The target is a MerR family transcriptional regulator from Actinomycetes.

Target sequence: MYAISVAASMVSMEIQNLRVYERRGLLRPDRTEGGTRLYSADDVARLARIRDLLADGLNLAGVARVLDLEDEVDRLRARLDEAGDESGNESGDESGDESGDERRESA

Starting nanobody, numbered sequentially along the chain: QLQLVESGGGLVQAGGSLRLSCTASGSAFSMGWFRQGPGKEREFVAVINTDGGAIYYVDSVKGRFTISRDNAKNTLYLQMNSLKSEDTAVYYCAALAWVSSKWAFYWGKGTRVTVSS

Predicted complex (target, then binder):
């Protein structure tokens, strides 16, 4: 967990902008008992994403919509991974022979 | 997917100096040092961004430690001067990078620094 000054430095943002993004609901950092904001590694990565989207020319409303969609994609992918784990076969016998569906990985 | 390898740790007497290095397998936007002392949680030490202008230190190391980076070599440095026994820790390199269409934090395995009184 990181203080706001550390988080802001990591993403090259002004501290007041981090406060604006929180007020706009783009991220929700944790707080100490004294009310001090603490940012996780995931929060810092989200700030870096916000920086990219703003640089692409989106306004904050557009950024919020993209972040919501990306969160939903992550959630759906997690559910698909669970469903894929319930194939009807014993593990360990599957050949890894499917390609071409969405699996264009470069190493 | 981004690999970070620290080096330069060792045993040093109080008042001495060490220089830590961390080589990354690719580019990172922000790189920094964290440390974990015996029985303590990992704490922030210093960070430097690729812009070269954004540097930040924890108060306990200000004036004694200097962070720098060589972007051409993807290498991060920490010059540690006037070392104290309280600086004894495993020092971890960390990087914030865009890899595989996602921003994420990446960590090295750490290098041990021991400061003897």
């Amino acid at each position: 967990m990181y203080a706001i000054s550390v988080a802001a430095s990591m993403v090259s943002m002004e501290i007041q902008n981090l406060r604006v993004y929180e007020r706009r609901g783009l991220l929700r950092p944790d707080r100490t008992e004294g009310g001090t904001r603490l940012y996780s590694a995931d929060d810092v990565a989200r700030l870096a994403r916000i920086r990219d989207l703003l640089a692409d020319g989106l306004n904050l409303a557009g950024v919020a919509r993209v972040l919501d969609l990306e969160d939903e994609v992550d959630r759906l992918r997690a559910r698909l991974d669970e469903a894929g784990d319930e194939s009807g076969n014993e593990s360990g016998d599957e050949s890894g022979d499917e390609s071409g569906d969405e699996r264009r990985e470069s190493a | 997917q981004l690999q970070l390898v620290e080096s330069g740790g060792g045993l040093v007497q109080a008042g001495g100096s060490l220089r830590l290095s961390c080589t990354a397998s690719g580019s990172a936007f922000s790189m920094g040092w964290f440390r974990q002392g015996p029985g303590k949680e990992r704490e922030f030490v210093a960070v430097i961004n690729t812009d070269g202008g954004a540097i930040y230190y924890v108060d306990s190391v200000k004036g004694r430690f200097t962070i720098s980076r060589d972007n051409a070599k993807n290498t991060l440095y920490l010059q540690m001067n006037s070392l104290k026994s309280e600086d004894t820790a495993v020092y971890y390199c960390a990087a914030l990078a865009w890899v595989s269409s996602k921003w994420a934090f990446y960590w090295g395995k750490g290098t041990r620094v021991t400061v003897s009184s």

All structures and binding effects described here are computed rather than measured.

## Variant 1: S30K/A54G/L96F

Introducing S30K/A54G/L96F is predicted to lower affinity sharply compared with the starting nanobody, our reference until something beats it. In the reference, binder S30 rests against target M10, L96 meets target V44, and A54 only grazes target S12. The variant has no reliably modelled binding position. Lysine and phenylalanine both add bulk at existing contacts, so crowding is plausible, but the three effects cannot be separated.

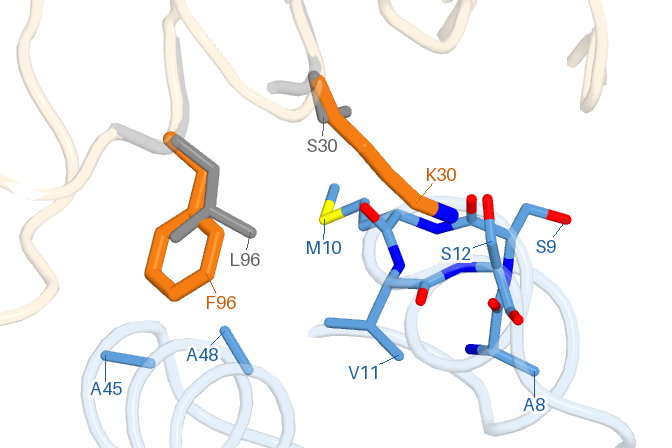
L96F and S30K overlaid on the reference pose near target M10, V11 and A48, with old side chains in gray, new ones in orange and target residues in blue. Dashes in these pictures mark polar contacts in a single prediction; a bond that most other predictions lack is treated as absent in the text.

## Variant 2: F29W/S30N/A104P

If F29W/S30N/A104P is tested, it is expected to come out far behind the reference. Binder F29 normally lies against target V11, S12 and R51, with S30 on target M10 and A104 just brushing target A45. No convincing complex emerges after the change. The larger side chains at 29 and 30 may not fit, or proline may bend the binder's loop unfavorably.

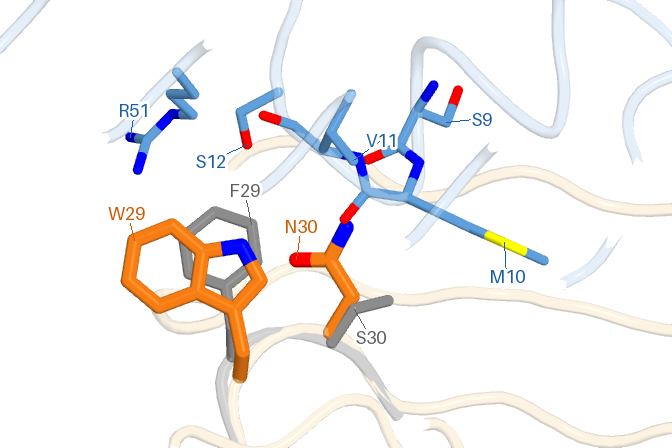
F29W and S30N overlaid on the reference pose, beside target M10, V11, S12 and R51.

## Variant 3: F29Y

The F29Y form of the binder is predicted to grip the target about as tightly as the reference. Tyrosine keeps the contacts with target V11, S12 and R51, reaches M10, and adds hydrogen bonds to S12 and R51. A hydroxyl must give up bonds with water to make new ones, which may explain the lack of a net gain. The mutation is not carried forward.

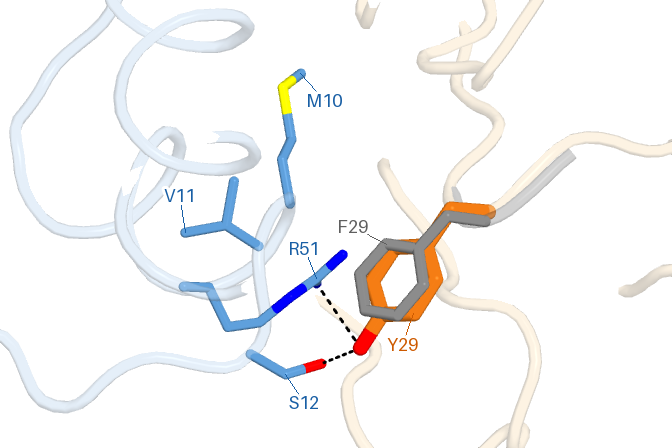
F29Y among target M10, V11, S12 and R51.

## Variant 4: F29Y/Y56M/W103M

It would seem that F29Y/Y56M/W103M leaves predicted affinity much lower. In the reference, binder Y56 leans on target S9, while W103 covers a helical patch of target A45, A48, R49 and D52 and hydrogen bonds to that aspartate. The variant's placement is uncertain. Since F29Y is neutral alone, suspicion falls on the methionines, each replacing a flat, hydrogen-bonding ring with a flexible chain.

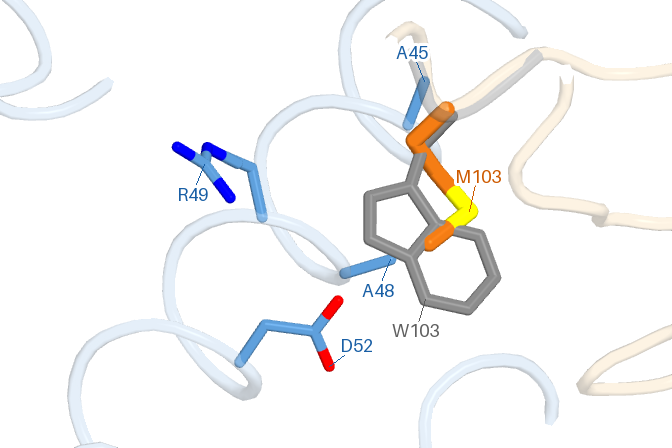
W103M beside target A45, A48, R49 and D52.

## Variant 5: W103N

Introducing W103N alone greatly lowers the binder's computed affinity. The tryptophan's contacts along the target helix give way to no dependable arrangement. Asparagine can donate a hydrogen bond, but it is probably too short and polar to cover target A45 and A48 while also reaching target D52.

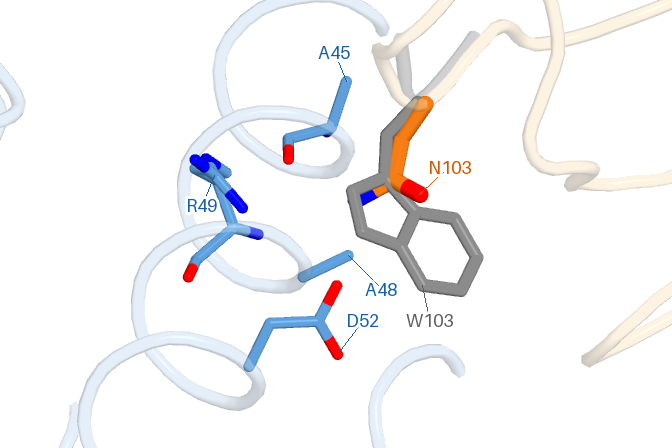
W103N superimposed on the reference pose, with target A45, A48, R49 and D52.

## Variant 6: F29L/S30V/W103Y

Put to the test, F29L/S30V/W103Y is predicted to trail the reference by a wide margin. It alters the binder's contacts around target M10 and V11 together with those on the helix carrying target A48, and no clear docking position remains. Two side chains shrink, and a small polar serine becomes a branched, nonpolar valine. This variant alone cannot tell us which matters.

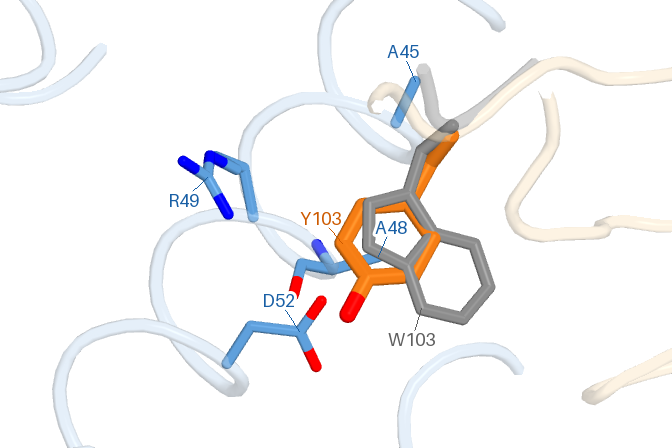
W103Y laid onto the reference pose, facing target A45, A48, R49 and D52.

## Variant 7: V47Y/N49T/D51N

The V47Y/N49T/D51N form is modelled as gripping the target far less tightly. Binder N49 ordinarily hydrogen bonds to target S12 and the backbone of target S9. Binder V47 only skims target S9 and M10, and binder D51 has no consistent partner. The variant cannot be placed with confidence. Threonine may be too short to reproduce the asparagine's bonds, and tyrosine may overfill the space at 47.

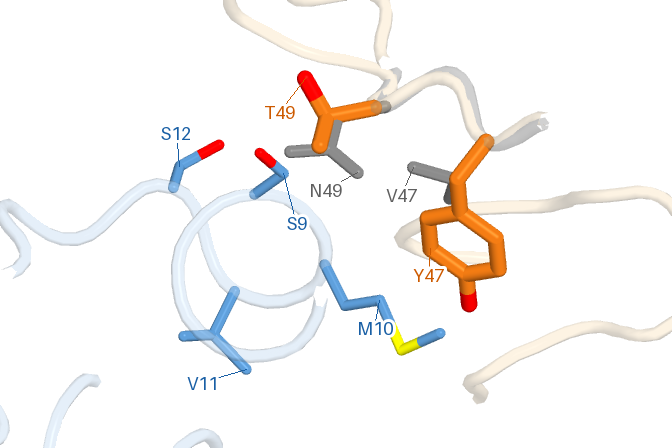
N49T and V47Y overlaid on the reference pose, alongside target S9 through S12.

## Variant 8: N49G/W103Y/A104V

By prediction, N49G/W103Y/A104V leaves affinity lower. Glycine removes the side chain that bonds to target S9 and S12, tyrosine changes the ring on the target helix, and valine adds bulk near target A45. Losing the asparagine's bonds is a reasonable explanation, though the new geometry is too uncertain to confirm it.

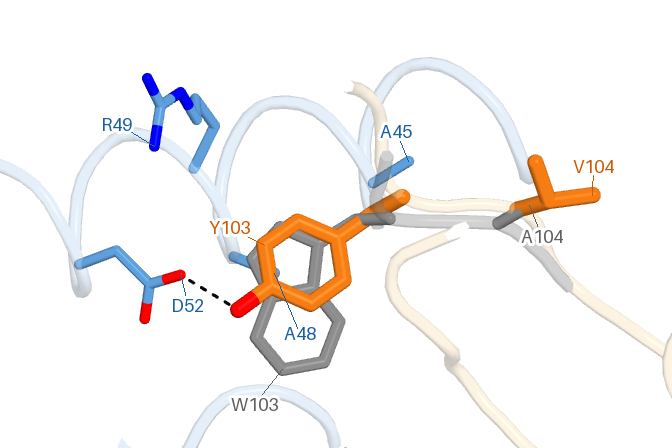
W103Y and A104V near target A45, A48, R49 and D52.

## Variant 9: N49T/D51H/F105V

Introducing N49T/D51H/F105V is expected to cut affinity steeply. Binder F105 sits against target M10, A41 and V44, a nonpolar patch that valine may be too short to reach. Binder N49 again loses its amide, while the change at 51 removes no steady contact. With no settled complex to inspect, either lost interaction could be responsible.

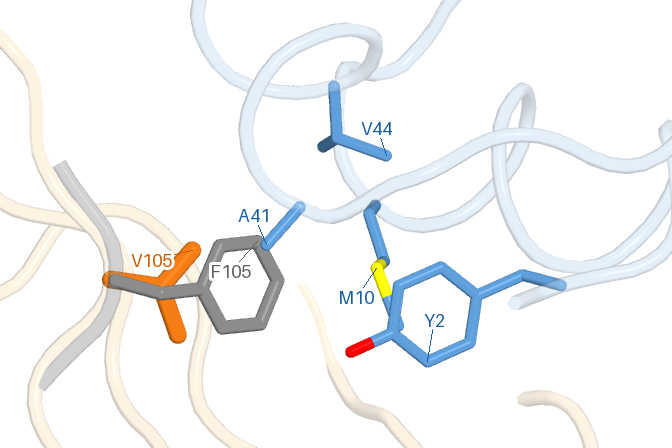
F105V superimposed on the reference pose, with target Y2, M10, A41 and V44.

## Variant 10: F29L/S101G/F105L

If F29L/S101G/F105L is tested, the prediction is that it comes out ahead of the reference. Binder L105 now meets target Y2 and A41, where phenylalanine met M10, A41 and V44. Binder L29 makes only glancing contact with target M10, V11 and R51, and position 101 has no steady partner before or after.

These contacts do not obviously explain the gain. Leucine may fit more comfortably, or glycine may let the loop relax. All three mutations are carried forward as the new reference.

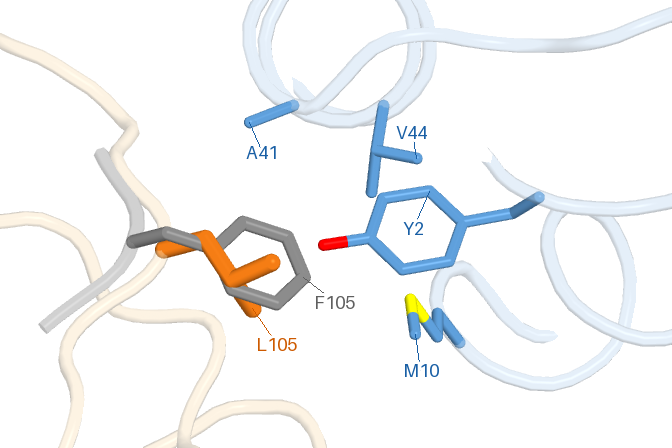
F105L among target Y2, M10, A41 and V44.

## Variant 11: N49H/L96Y/L105V

The N49H/L96Y/L105V form has a far weaker predicted grip than the new reference. There, binder N49 bonds to target S12, L96 touches target M10 and V44, and L105 touches target Y2 and A41. The variant finds no well-defined position. A large ring with a hydroxyl may suit the nonpolar site at 96 poorly, although the changes at 49 and 105 could also contribute.

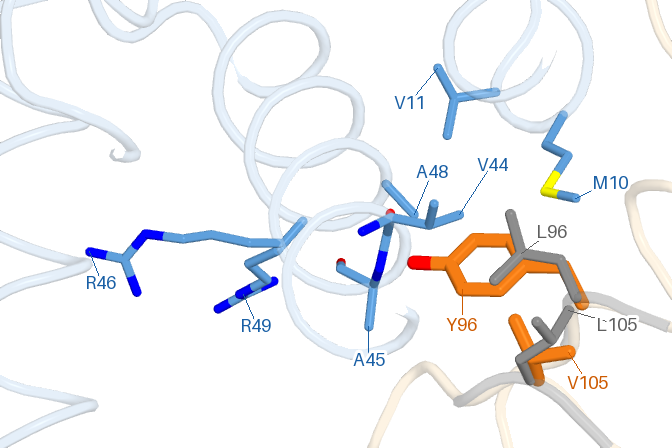
L96Y and L105V laid onto the reference pose, near target M10, V44, A45 and A48.

## Variant 12: L96V

It would seem that L96V alone leaves computed affinity far lower. Leucine reaches target M10 and V44, whereas the valine variant has no trustworthy placement. Valine is also nonpolar, but it is a carbon shorter and branches next to the backbone, which suggests that reach and shape matter here.

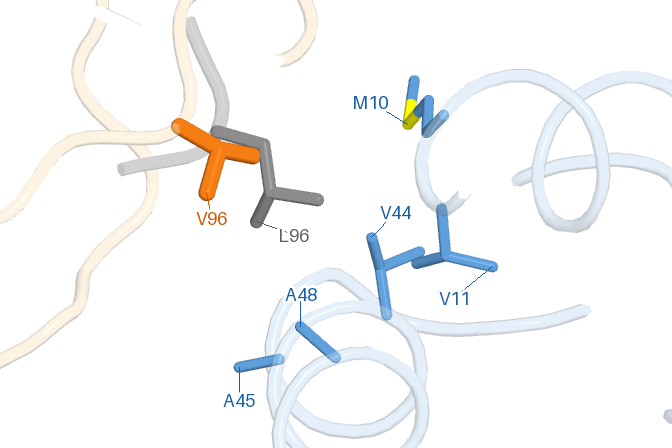
L96V overlaid on the reference pose, with target M10, V11, V44 and A48.

## Variant 13: W103Y

Introducing W103Y by itself raises predicted affinity. Like tryptophan, tyrosine lies across target A45, A48, R49 and D52 and hydrogen bonds to the aspartate. Elsewhere, binder L29 and L96 both gain contact with target A48, so the smaller ring may let its neighbors settle closer.

W103Y joins the reference. It also appears in variants 6 and 8, whose losses probably reflect the accompanying mutations or the earlier background.

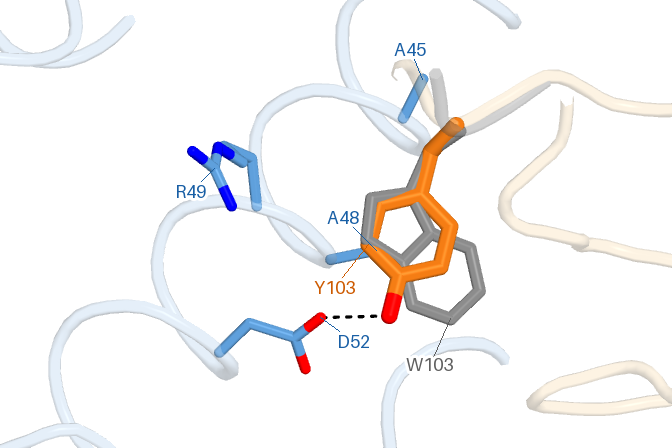
W103Y against target A45, A48, R49 and D52.

## Variant 14: G52D

In a test, the binder mutation G52D is expected to finish ahead of the reference. Glycine has no lasting target contact, while the new aspartate hydrogen bonds to target S12. A carboxylate is a good acceptor for a serine hydroxyl, and this bond plausibly outweighs the loss of a contact that binder L105 makes with target M10 in the reference. G52D is kept.

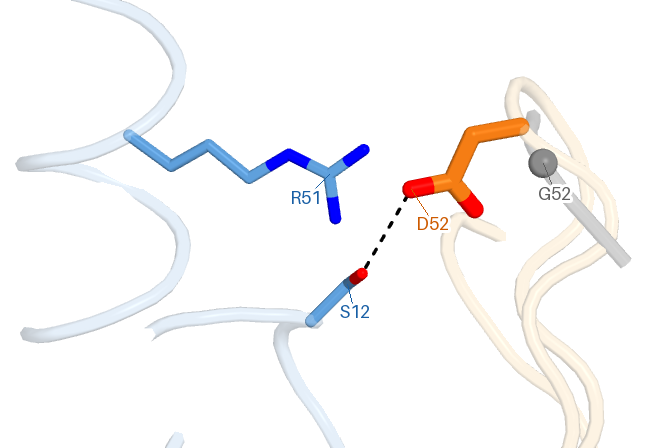
Binder G52D near target S12 and R51.

## Variant 15: S30I

The S30I form is predicted to hold the target much less tightly. In the reference, binder S30 hydrogen bonds to the backbone of target M10. Isoleucine instead touches target L69 and V73, with the nanobody in a different pose. Losing the hydroxyl and adding bulk probably disfavor the original site, so the new nonpolar contacts should not be read as progress.

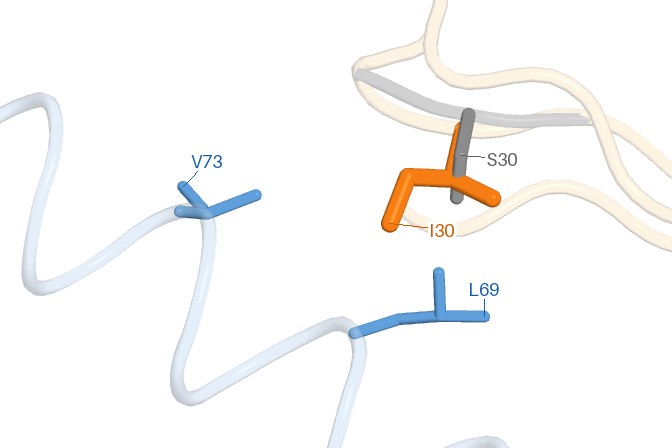
S30I near target L69 and V73, with the old binder laid onto the new pose.

## Variant 16: L29Y/S30W/V47N

It appears that L29Y/S30W/V47N leaves modelled affinity far lower. Binder Y29 gives up leucine's contact with target A48 but hydrogen bonds to target R51 and the V11 backbone. W30 rests on target M10 without serine's backbone bond, and N47 only grazes target S9, where valine sat firmly.

The effects spread. Binder D52 loses its bond to target S12, and binder N49 switches from resting against that serine to bonding with it. Target M10 loses binder F34 and gains L105. The two larger rings may be shifting the interface at a cost the new bonds cannot repay, though no mutation is isolated.

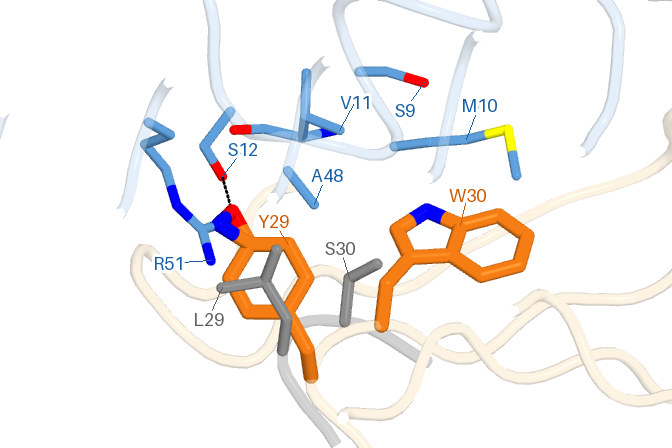
L29Y and S30W beside target M10, V11, S12, A48 and R51.

## Variant 17: L96W

Introducing L96W greatly reduces predicted affinity. Binder L96 fits against target V44 and A48, and with tryptophan there is no credible bound arrangement. The double ring is probably too large. Together with L96V, this points to a space with little tolerance for either more or less bulk.

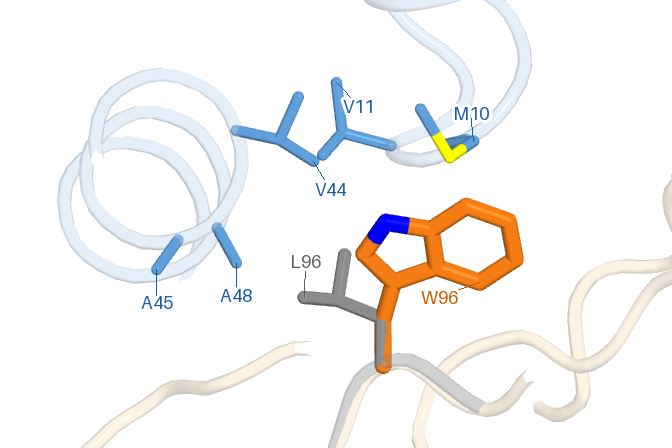
L96W superimposed on the reference pose, with target M10, V44, A45 and A48.

## What this target wants

The best design is variant 14, which carries F29L/G52D/S101G/W103Y/F105L. It is predicted to bind far better than the start, with a confidently modelled interface.

Final sequence: QLQLVESGGGLVQAGGSLRLSCTASGSALSMGWFRQGPGKEREFVAVINTDDGAIYYVDSVKGRFTISRDNAKNTLYLQMNSLKSEDTAVYYCAALAWVSGKYALYWGKGTRVTVSS

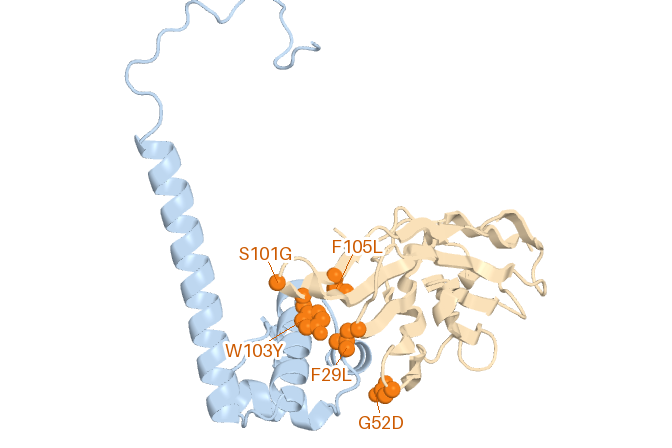
The whole final complex, with the target in pale blue, the binder in pale orange and side chains that differ from the start as orange spheres.

Along the target helix from A41 to D52, the predictions favor a hydrogen-bonding aromatic supported by medium-sized nonpolar side chains. At binder 103, tyrosine does better than tryptophan and asparagine does much worse. Binder 96 favors leucine against target V44 and A48. Binder L29 meets target A48 and R51, and L105 meets target Y2 and A41, though their benefit is seen only together with G101. Binder W98, never varied, rests on target R49.

Around target S9 to S12, the predictions favor compact polar groups: binder S30 and N49 bond to the target backbone, and binder D52 to target S12. Nearby, binder D51 forms a salt bridge with target R51, while binder F34, F44, V47 and Y56 between them cover target Y2, V6, S9 and M10.

The clearest things to avoid, by these predictions, are a bulky nonpolar residue at binder 30, a shorter or much larger one at 96, and loss of the ring at 103. Replacing binder N49 or putting valine at 105 also looks unfavorable, although both are seen only in combination with other mutations.